Redesigning a nanobody against a Parabacteroides nucleotidyltransferase

The target was a nucleotidyltransferase family protein from Parabacteroides, or possibly one domain of it: MYIQQAIRKDVNRFTTICREHGIKTLYAFGSSVTDQFNPETSDIDLLVEMEDMEPMERGEKLLSLWDKLEAFFHRKVDLLTQKATTNPFLLQSINVTKLLLYDNQRKKVLI

The starting nanobody, numbered sequentially along its chain, was: QVQLVESGGGLVQPGRSLRLSCAASGYNLSRFEMAWYRQAPGKQRELVASINRRGITYYADSVKGRFTISRDNGKNTVYLQMNSLKPEDTAVYYCNVEIFDYWGQGTQVTVSS

A model of the two together, with the target as the first chain:
């Protein structure tokens, strides 16, 4: 799968990005984890859960994370949080395809 | 920091229309999923409509067919067109940036004869 191969090329950089931004978990979902992914045109869909922090700090870290992930993958990233799971189209895509990429409680990238 | 300002609320008779606007300053909204929520007195805030950056929309069943969410990225603004208003639509309406949980101040909509 494209996303796993992209992360494996530079696991240390990906892990550093996740650790620096106060992430509890990061999932990929949708076409990013299927054979439907087109390396030339597809966006990467990610679902993030952040550690508890002050709202201003959380907003700043989410913006930085988003930019760093787009730089890492060299393409647009759709970054979502748990609140977005109330959208039924997103919820169905997430439930069918969700793949855990990073878990802070396991202290590593899980691919 | 994002500042969101809702406008366009007011007092209207049942069956009439209002158009709400949500303008942002200090931040480009084009990347984000945007939503309208409402809260009636003594009730929990509920999702009314959302629109993602690609223009894909979602509506609560209670407003489907009557309300339309839209965005104009050139004006950095999100709209809620509310048609066929009912007394049950009476609430404070809030604009929200879904990923960051940023909220506007709200605009009052009152539907009453």
């Amino acid at each position: 799968m494209y996303i796993q191969q992209a992360i494996r090329k530079d696991v240390n950089r990906f892990t550093t990005i996740c650790r620096e931004h106060g992430i509890k978990t990061l999932y990929a979902f949708g076409s990013s984890v299927t054979d439907q992914f087109n390396p030339e045109t597809s966006d990467i869909d990610l679902l993030v859960e952040m550690e508890d922090m002050e709202p201003m700090e959380r907003g700043e870290k989410l913006l930085s994370l988003w930019d760093k992930l787009e730089a890492f993958f060299h393409r647009k990233v759709d970054l979502l949080t748990q609140k977005a799971t109330t959208n039924p189209f997103l919820l169905q895509s997430i439930n069918v395809t969700k793949l855990l990429l990073y878990d802070n409680q396991r202290k590593k990238v899980l691919i | 920091q994002v500042q969101l300002v809702e406008s366009g609320g007011g007092l209207v008779q049942p069956g009439r229309s209002l158009r709400l606007s949500c303008a942002a300053s200090g931040y480009n909204l084009s990347r984000f999923e945007m939503a309208w929520y409402r809260q009636a007195p003594g009730k929990q805030r509920e999702l009314v409509a959302s629109i993602n950056r690609r223009g894909i929309t979602y509506y609560a069943d209670s407003v489907k067919g009557r309300f339309t969410i839209s965005r104009d990225n050139g004006k950095n603004t999100v709209y809620l067109q509310m048609n066929s208003l009912k007394p049950e639509d009476t609430a404070v309406y809030y604009c929200n940036v879904e990923i960051f949980d940023y909220w506007g101040q709200g605009t009052q909509v009152t539907v009453s004869s």

The structures here were computed rather than measured, so every effect on binding is a prediction.

The first variant made three swaps in the binder: Asn28Ser, Glu33Arg and Arg54His. Asn28 and Glu33 had no lasting contacts, while Arg54 formed salt bridges with the target's Asp43 and Asp78. The result was a far better predicted binder and became the parent sequence, the base for further swaps. Arg33 paired with target Asp78 and touched Leu90, and His54 hydrogen-bonded to target Asp43. Turning a negative charge positive beside an aspartate probably helped, though no swap was tested alone.

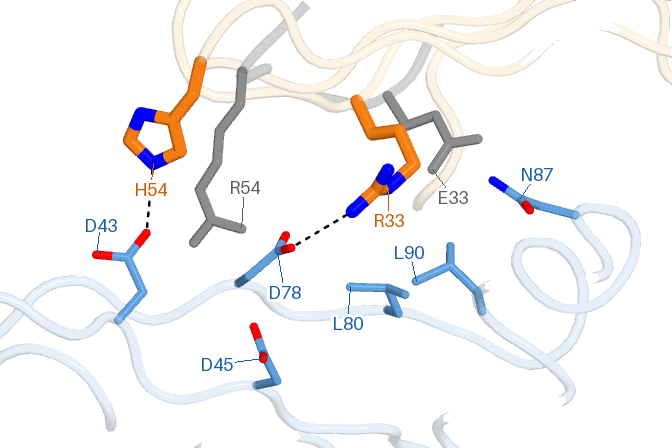
Arg54His and Glu33Arg, with old side chains in gray, new ones in orange, and target residues including Asp43, Asp78 and Leu90 in blue. In every panel, a dashed line is a polar contact in that particular model; only those that persist from model to model count as bonds in the text.

Next came Ser30Gly, Arg53His, His54Lys and Ile99Leu. Ser30 had no steady partner. On the target, Arg53 reached Glu70, Lys76 and Val77, His54 bonded to Asp43, and Ile99 lay against Leu62, Trp66 and Leu79. The calculation disfavored this variant. Leu99 kept those hydrophobic neighbors and Lys54 paired with target Asp43, but His53 turned to target Asp43 and Asp78. Losing the salt bridge to Glu70 may have been the cost.

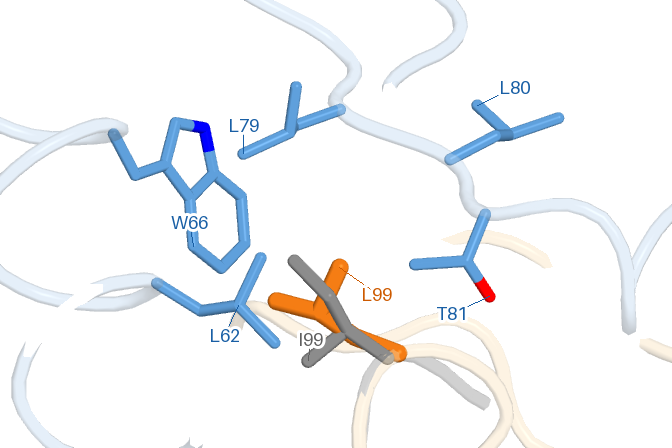
Ile99Leu beside target Leu62, Trp66 and Leu79.

Phe32Tyr and Ser50Pro changed a ring resting on the target's Leu63 and Trp66 and a serine grazing its Asn87. By the model, this variant was much less likely to bind. It could not be placed reliably on the target, so contacts offer no explanation, although proline may have distorted the strand leading into CDR2, the second binding loop.

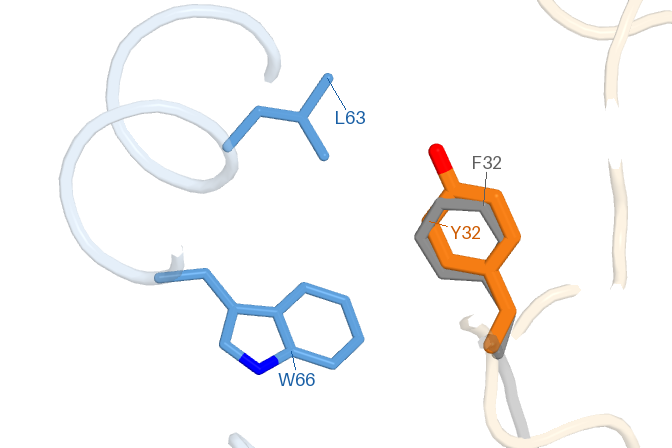
Phe32Tyr with target Leu63 and Trp66.

Phe32Met replaced the same ring, alongside His54Gln and Asn96Gln, where the old residues hydrogen-bonded to target Asp43 and Lys83 respectively. The predicted effect was negative. Gln54 kept its bond, but Met32 touched only target Trp66, and both Gln96 and the backbone of Phe100 lost their bonds to target Lys83. A looser hold on that lysine is one possible reason.

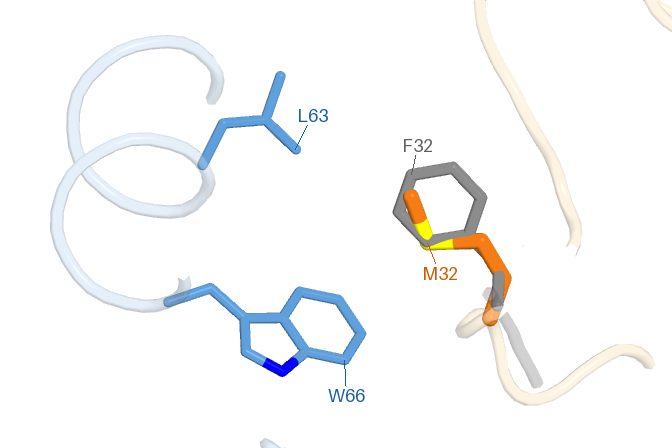
Phe32Met near target Leu63 and Trp66.

Another variant combined Phe32Ser, Ser50Phe, Tyr58Phe and Tyr102Phe. Tyr58 had covered the target's Asn87, Pro88 and Phe89, while Tyr102 only brushed its Pro55, Met56 and Gly59. This was a far poorer predicted binder. Phe50 reached target Phe89 and Leu90, but Phe58 retained only Phe89, Ser32 scarcely met target Trp66, and Phe102 had no steady partner. The new bulk at position 50 apparently could not repay the losses elsewhere.

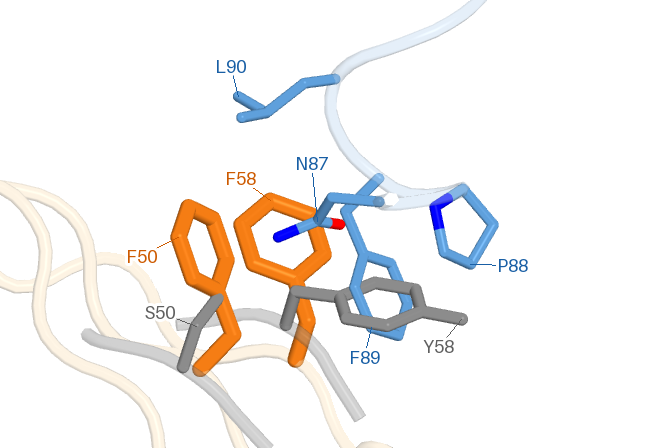
Tyr58Phe and Ser50Phe beside target Asn87, Pro88, Phe89 and Leu90.

Phe32Asp and Ser50Asp put acids in place of the ring on target Leu63 and Trp66 and the serine near target Asn87. The pair was favored by the calculation and joined the parent sequence. Asp32 still touched target Trp66, and Asp50 hydrogen-bonded to target Asn87. The salt bridge to target Asp78 passed from the binder's Arg33 to its Arg53. A short hydrogen-bond acceptor plausibly suits the asparagine's amide, though either swap could have supplied the gain.

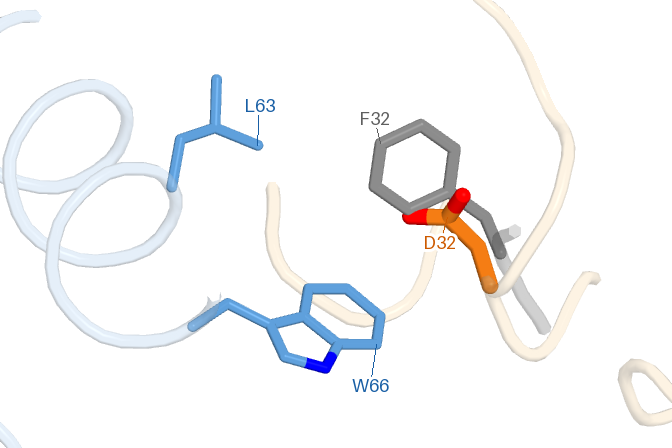
Phe32Asp with target Leu63 and Trp66.

Asp32Ser, Arg33Ser, Arg53Asn and Tyr58Phe followed. On the target, Asp32 had touched Trp66, Arg33 had met Leu80 and Ala84, Arg53 had bridged Glu70 and Asp78, and Tyr58 had covered Asn87 through Phe89. The variant was predicted to bind much more weakly. Ser33 hardly reached target Leu80, Asn53 offered only a hydrogen bond to target Asp78, and Phe58 lost target Pro88. Removing long, positive side chains near an acidic patch probably cost both reach and attraction.

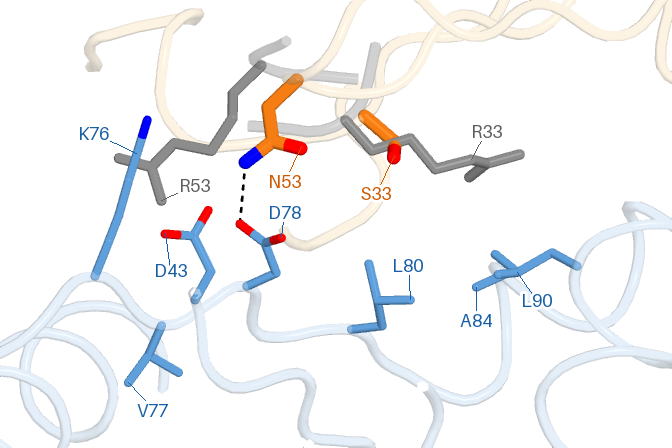
Arg53Asn and Arg33Ser among target Lys76, Asp78, Leu80 and Ala84.

Asn96Ala and Phe100Ala trimmed the third binding loop, CDR3. Both old residues hydrogen-bonded to target Lys83, Phe100 through its backbone, and the ring also sat against target Gly59 and Leu63. The model rated this variant less likely to bind. Neither alanine held a contact, and the binder shifted, pulling its Arg31 off target Trp66 and Glu70. One or both old side chains seem to have steadied the binder's position.

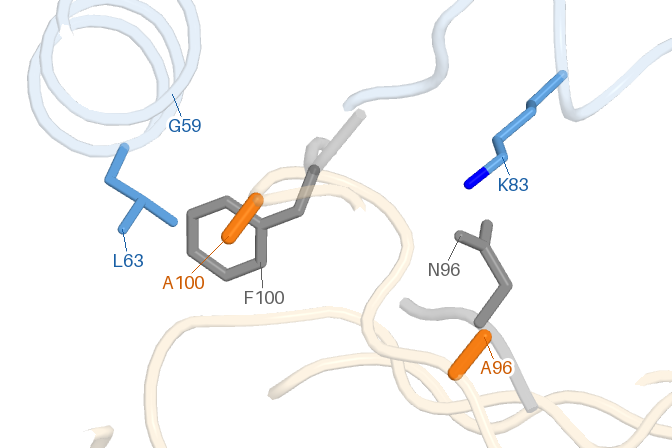
Phe100Ala and Asn96Ala with target Gly59, Leu63 and Lys83.

The next swaps were Asp50Ser, Arg53His and Ile99Leu. The old residues had engaged, in turn, the target's Asn87, its acids Glu70 and Asp78, and its Leu62, Leu63 and Trp66. The predicted effect was strongly negative. The model found no dependable arrangement, so lost polar contacts are only a guess at the cause.

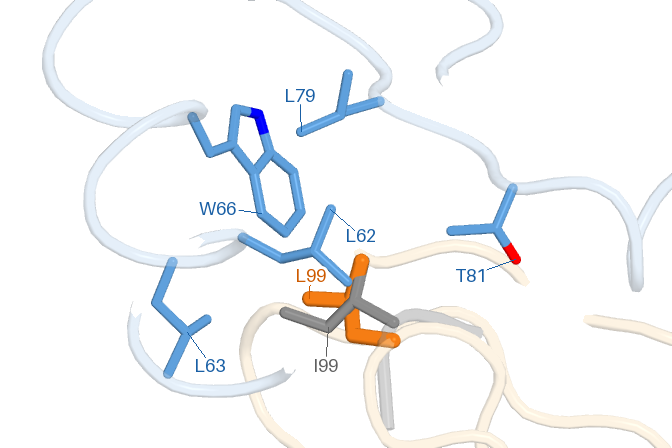
Ile99Leu among target Leu62, Leu63, Trp66 and Leu79.

Arg31Tyr came with Asp50Phe, Arg53Asn and Phe100His. Arg31 had leaned on the target's Trp66 and paired with its Asp67 and Glu70, while the other three held the contacts already described. The calculation strongly disfavored the combination. No trustworthy complex emerged, but removing both arginines that served target Glu70 may have contributed.

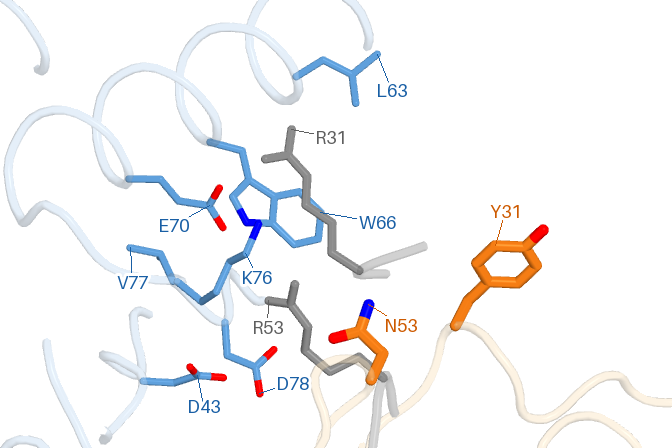
Arg53Asn and Arg31Tyr near target Trp66, Glu70 and Asp78.

Asp50Phe and Tyr58Asp altered the hydrogen bond to target Asn87 and the ring covering target Asn87 through Phe89. Predicted binding was much weaker. Phe50 only grazed that asparagine, Asp58 found no partner, and the binder moved. This stretch of the target seems to prefer a small polar group at binder position 50 and a ring at 58 over the reverse.

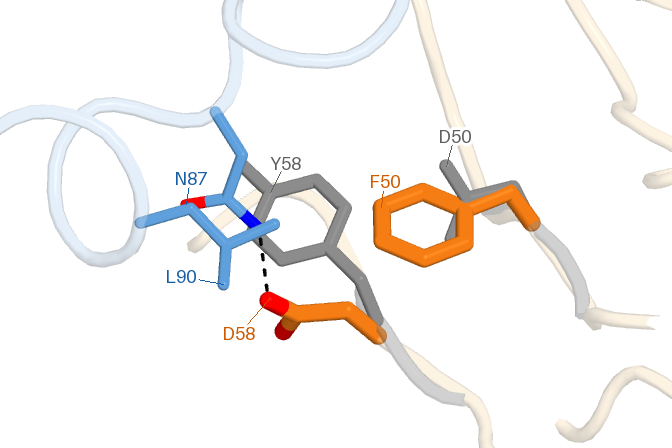
Tyr58Asp and Asp50Phe near target Asn87 and Leu90, with the old binder overlaid on the new pose.

Arg33Gln, Tyr58Asn, Asn96Gln and Phe100Ile spanned all three loops. The old residues' target partners included Leu80, Phe89, Lys83 and Leu63, respectively. The outcome was a much poorer predicted binder. In a shifted complex, Asn58 and Gln96 made no stable contact, Gln33 made only faint ones, and Ile100 kept just target Gly59. Several supports probably weakened at once.

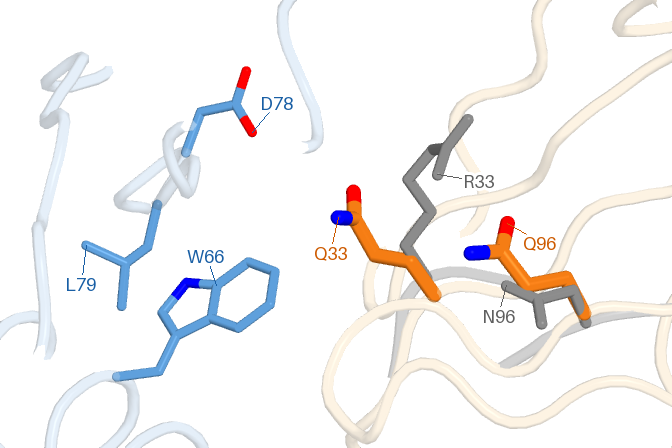
Arg33Gln and Asn96Gln with target Trp66, Asp78 and Leu79, the old binder superimposed on the new pose.

Asp50Tyr, Tyr58Thr and Phe100Val replaced two residues at target Asn87 and the ring against target Gly59 and Leu63. Binding became far less likely, by the model. The binder changed position, with Tyr50 meeting target Leu90, Thr58 out of contact and Val100 scarcely reaching target Gly59. Threonine and valine may have been too short to stand in for the rings.

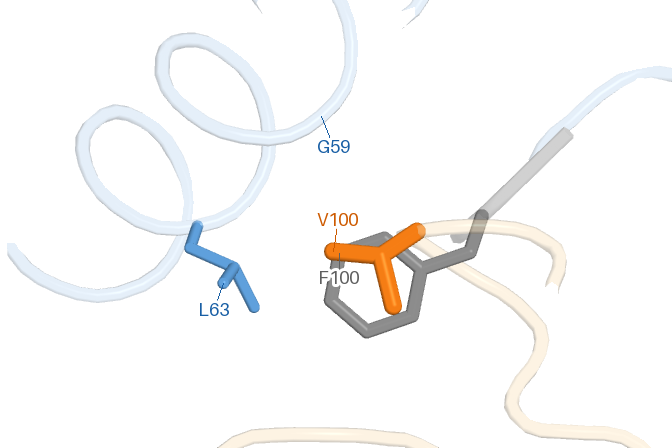
Phe100Val beside target Gly59 and Leu63.

Arg53Trp and Glu98Met exchanged two charged residues. Arg53 had paired with target Glu70 and Asp78, and Glu98 had hydrogen-bonded to the side chain and backbone of target Thr81. This variant was predicted to bind more weakly. Trp53 rested against target Asp43 and Lys76 without salt bridges, and Met98 bonded to target Thr81 only through its own backbone. Nonpolar contact apparently did not replace the polar interactions.

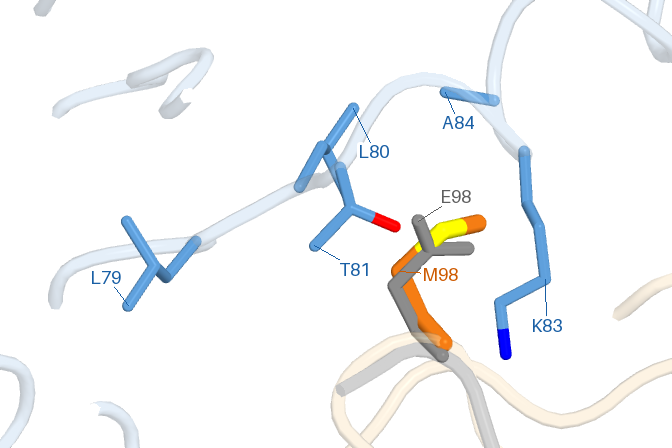
Glu98Met with target Leu80, Thr81, Lys83 and Ala84.

Then came Leu29Ile, Ser30Gly, His54Lys and Phe100Leu. Leu29 and Ser30 had no regular contacts, His54 bonded to target Asp43, and Phe100 lay on target Gly59 and Leu63. The predicted effect was positive, and all four swaps entered the parent sequence. Leu100 kept both neighbors, Lys54 touched target Asp43, and the unchanged Ile99 gained target Leu79 and Leu80, although Asn96 let go of target Lys83. Leucine may have let CDR3 settle more snugly. Ile29 and Gly30 still made no steady contact, so any contribution from them was probably indirect.

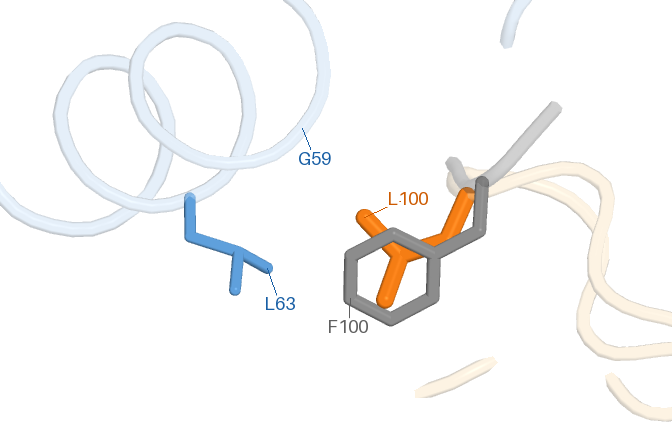
Phe100Leu beside target Gly59 and Leu63.

Asp32Gln, Asp50Tyr, Lys54Asn and Tyr58Ser changed residues that touched, in order, the target's Trp66, Asn87, Asp43 and the stretch from Asn87 to Phe89. The variant was heavily disfavored by the calculation. Gln32 and Asn54 kept their partners, but Tyr50 moved to target Phe89 and Leu90, and Ser58 retained only Phe89. A weaker hold around target Asn87 is a likely reason.

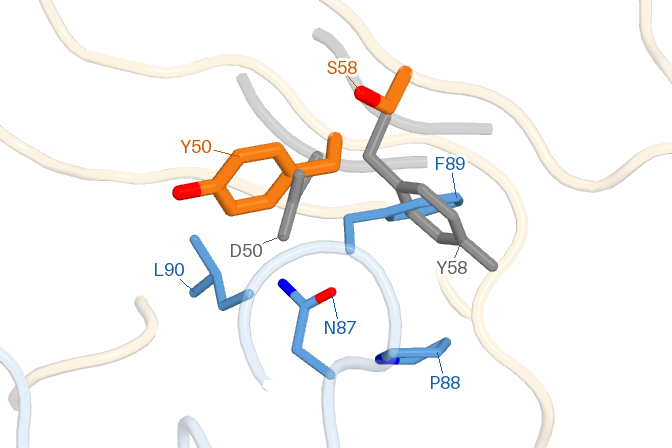
Tyr58Ser and Asp50Tyr with target Asn87, Pro88, Phe89 and Leu90.

Tyr27Ile, Arg53Ile, Tyr58Arg and Glu98Ala replaced residues whose target partners included Leu63, Glu70, Phe89 and Thr81, respectively. This made a far poorer predicted binder. Its placement was too uncertain to read contacts from, though the swaps presumably removed ring contacts, a salt bridge and hydrogen bonds together.

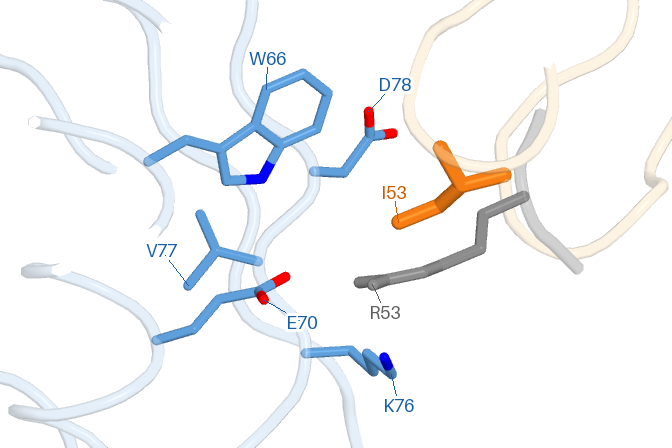
Arg53Ile near target Glu70, Lys76 and Asp78.

The best design overall carried Asn28Ser, Leu29Ile, Ser30Gly, Phe32Asp, Glu33Arg, Ser50Asp, Arg54Lys (by way of histidine) and Phe100Leu. It was a far better predicted binder than the starting nanobody, with a confidently modeled interface.

Its sequence was: QVQLVESGGGLVQPGRSLRLSCAASGYSIGRDRMAWYRQAPGKQRELVADINRKGITYYADSVKGRFTISRDNGKNTVYLQMNSLKPEDTAVYYCNVEILDYWGQGTQVTVSS

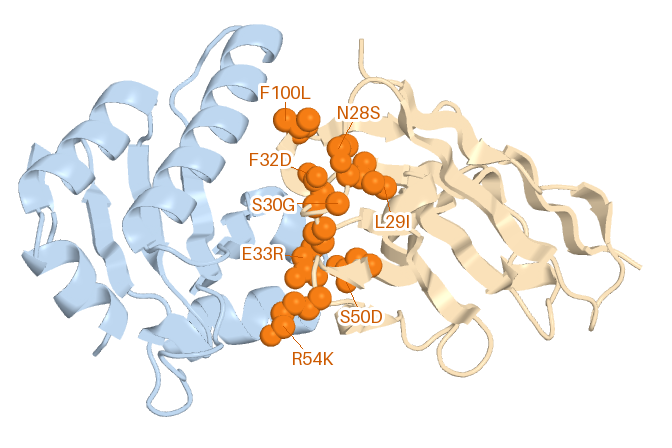
The final complex, with the target in pale blue, the binder in pale orange and side chains that differ from the start as orange spheres.

Against this target, the predictions favor hydrophobic side chains on the patch around its Leu62, Leu63 and Trp66, supplied by the binder's Tyr27, Ile99 and Leu100. Beside that patch they favor long, positive side chains: Arg31 for target Asp67 and Glu70, Arg53 for target Glu70, and Arg33 lying along target Leu80 and Leu90. Binder position 32 did not need a ring, and position 54 accepted histidine or lysine near target Asp43. Elsewhere they favor Glu98 hydrogen-bonding to target Thr81, Asp101 pairing with target Lys83, Asp50 bonding to target Asn87, and Tyr58 covering target Asn87 through Phe89, with the framework's Tyr37 and Leu47 meeting target Thr86.

The predictions argue against proline or an aromatic ring at binder position 50, short side chains at 100, and replacing Arg53, Tyr58, Asn96 or Glu98. Every variant that made one of those changes was disfavored, but swaps always came in groups, so these are recurring patterns rather than isolated effects.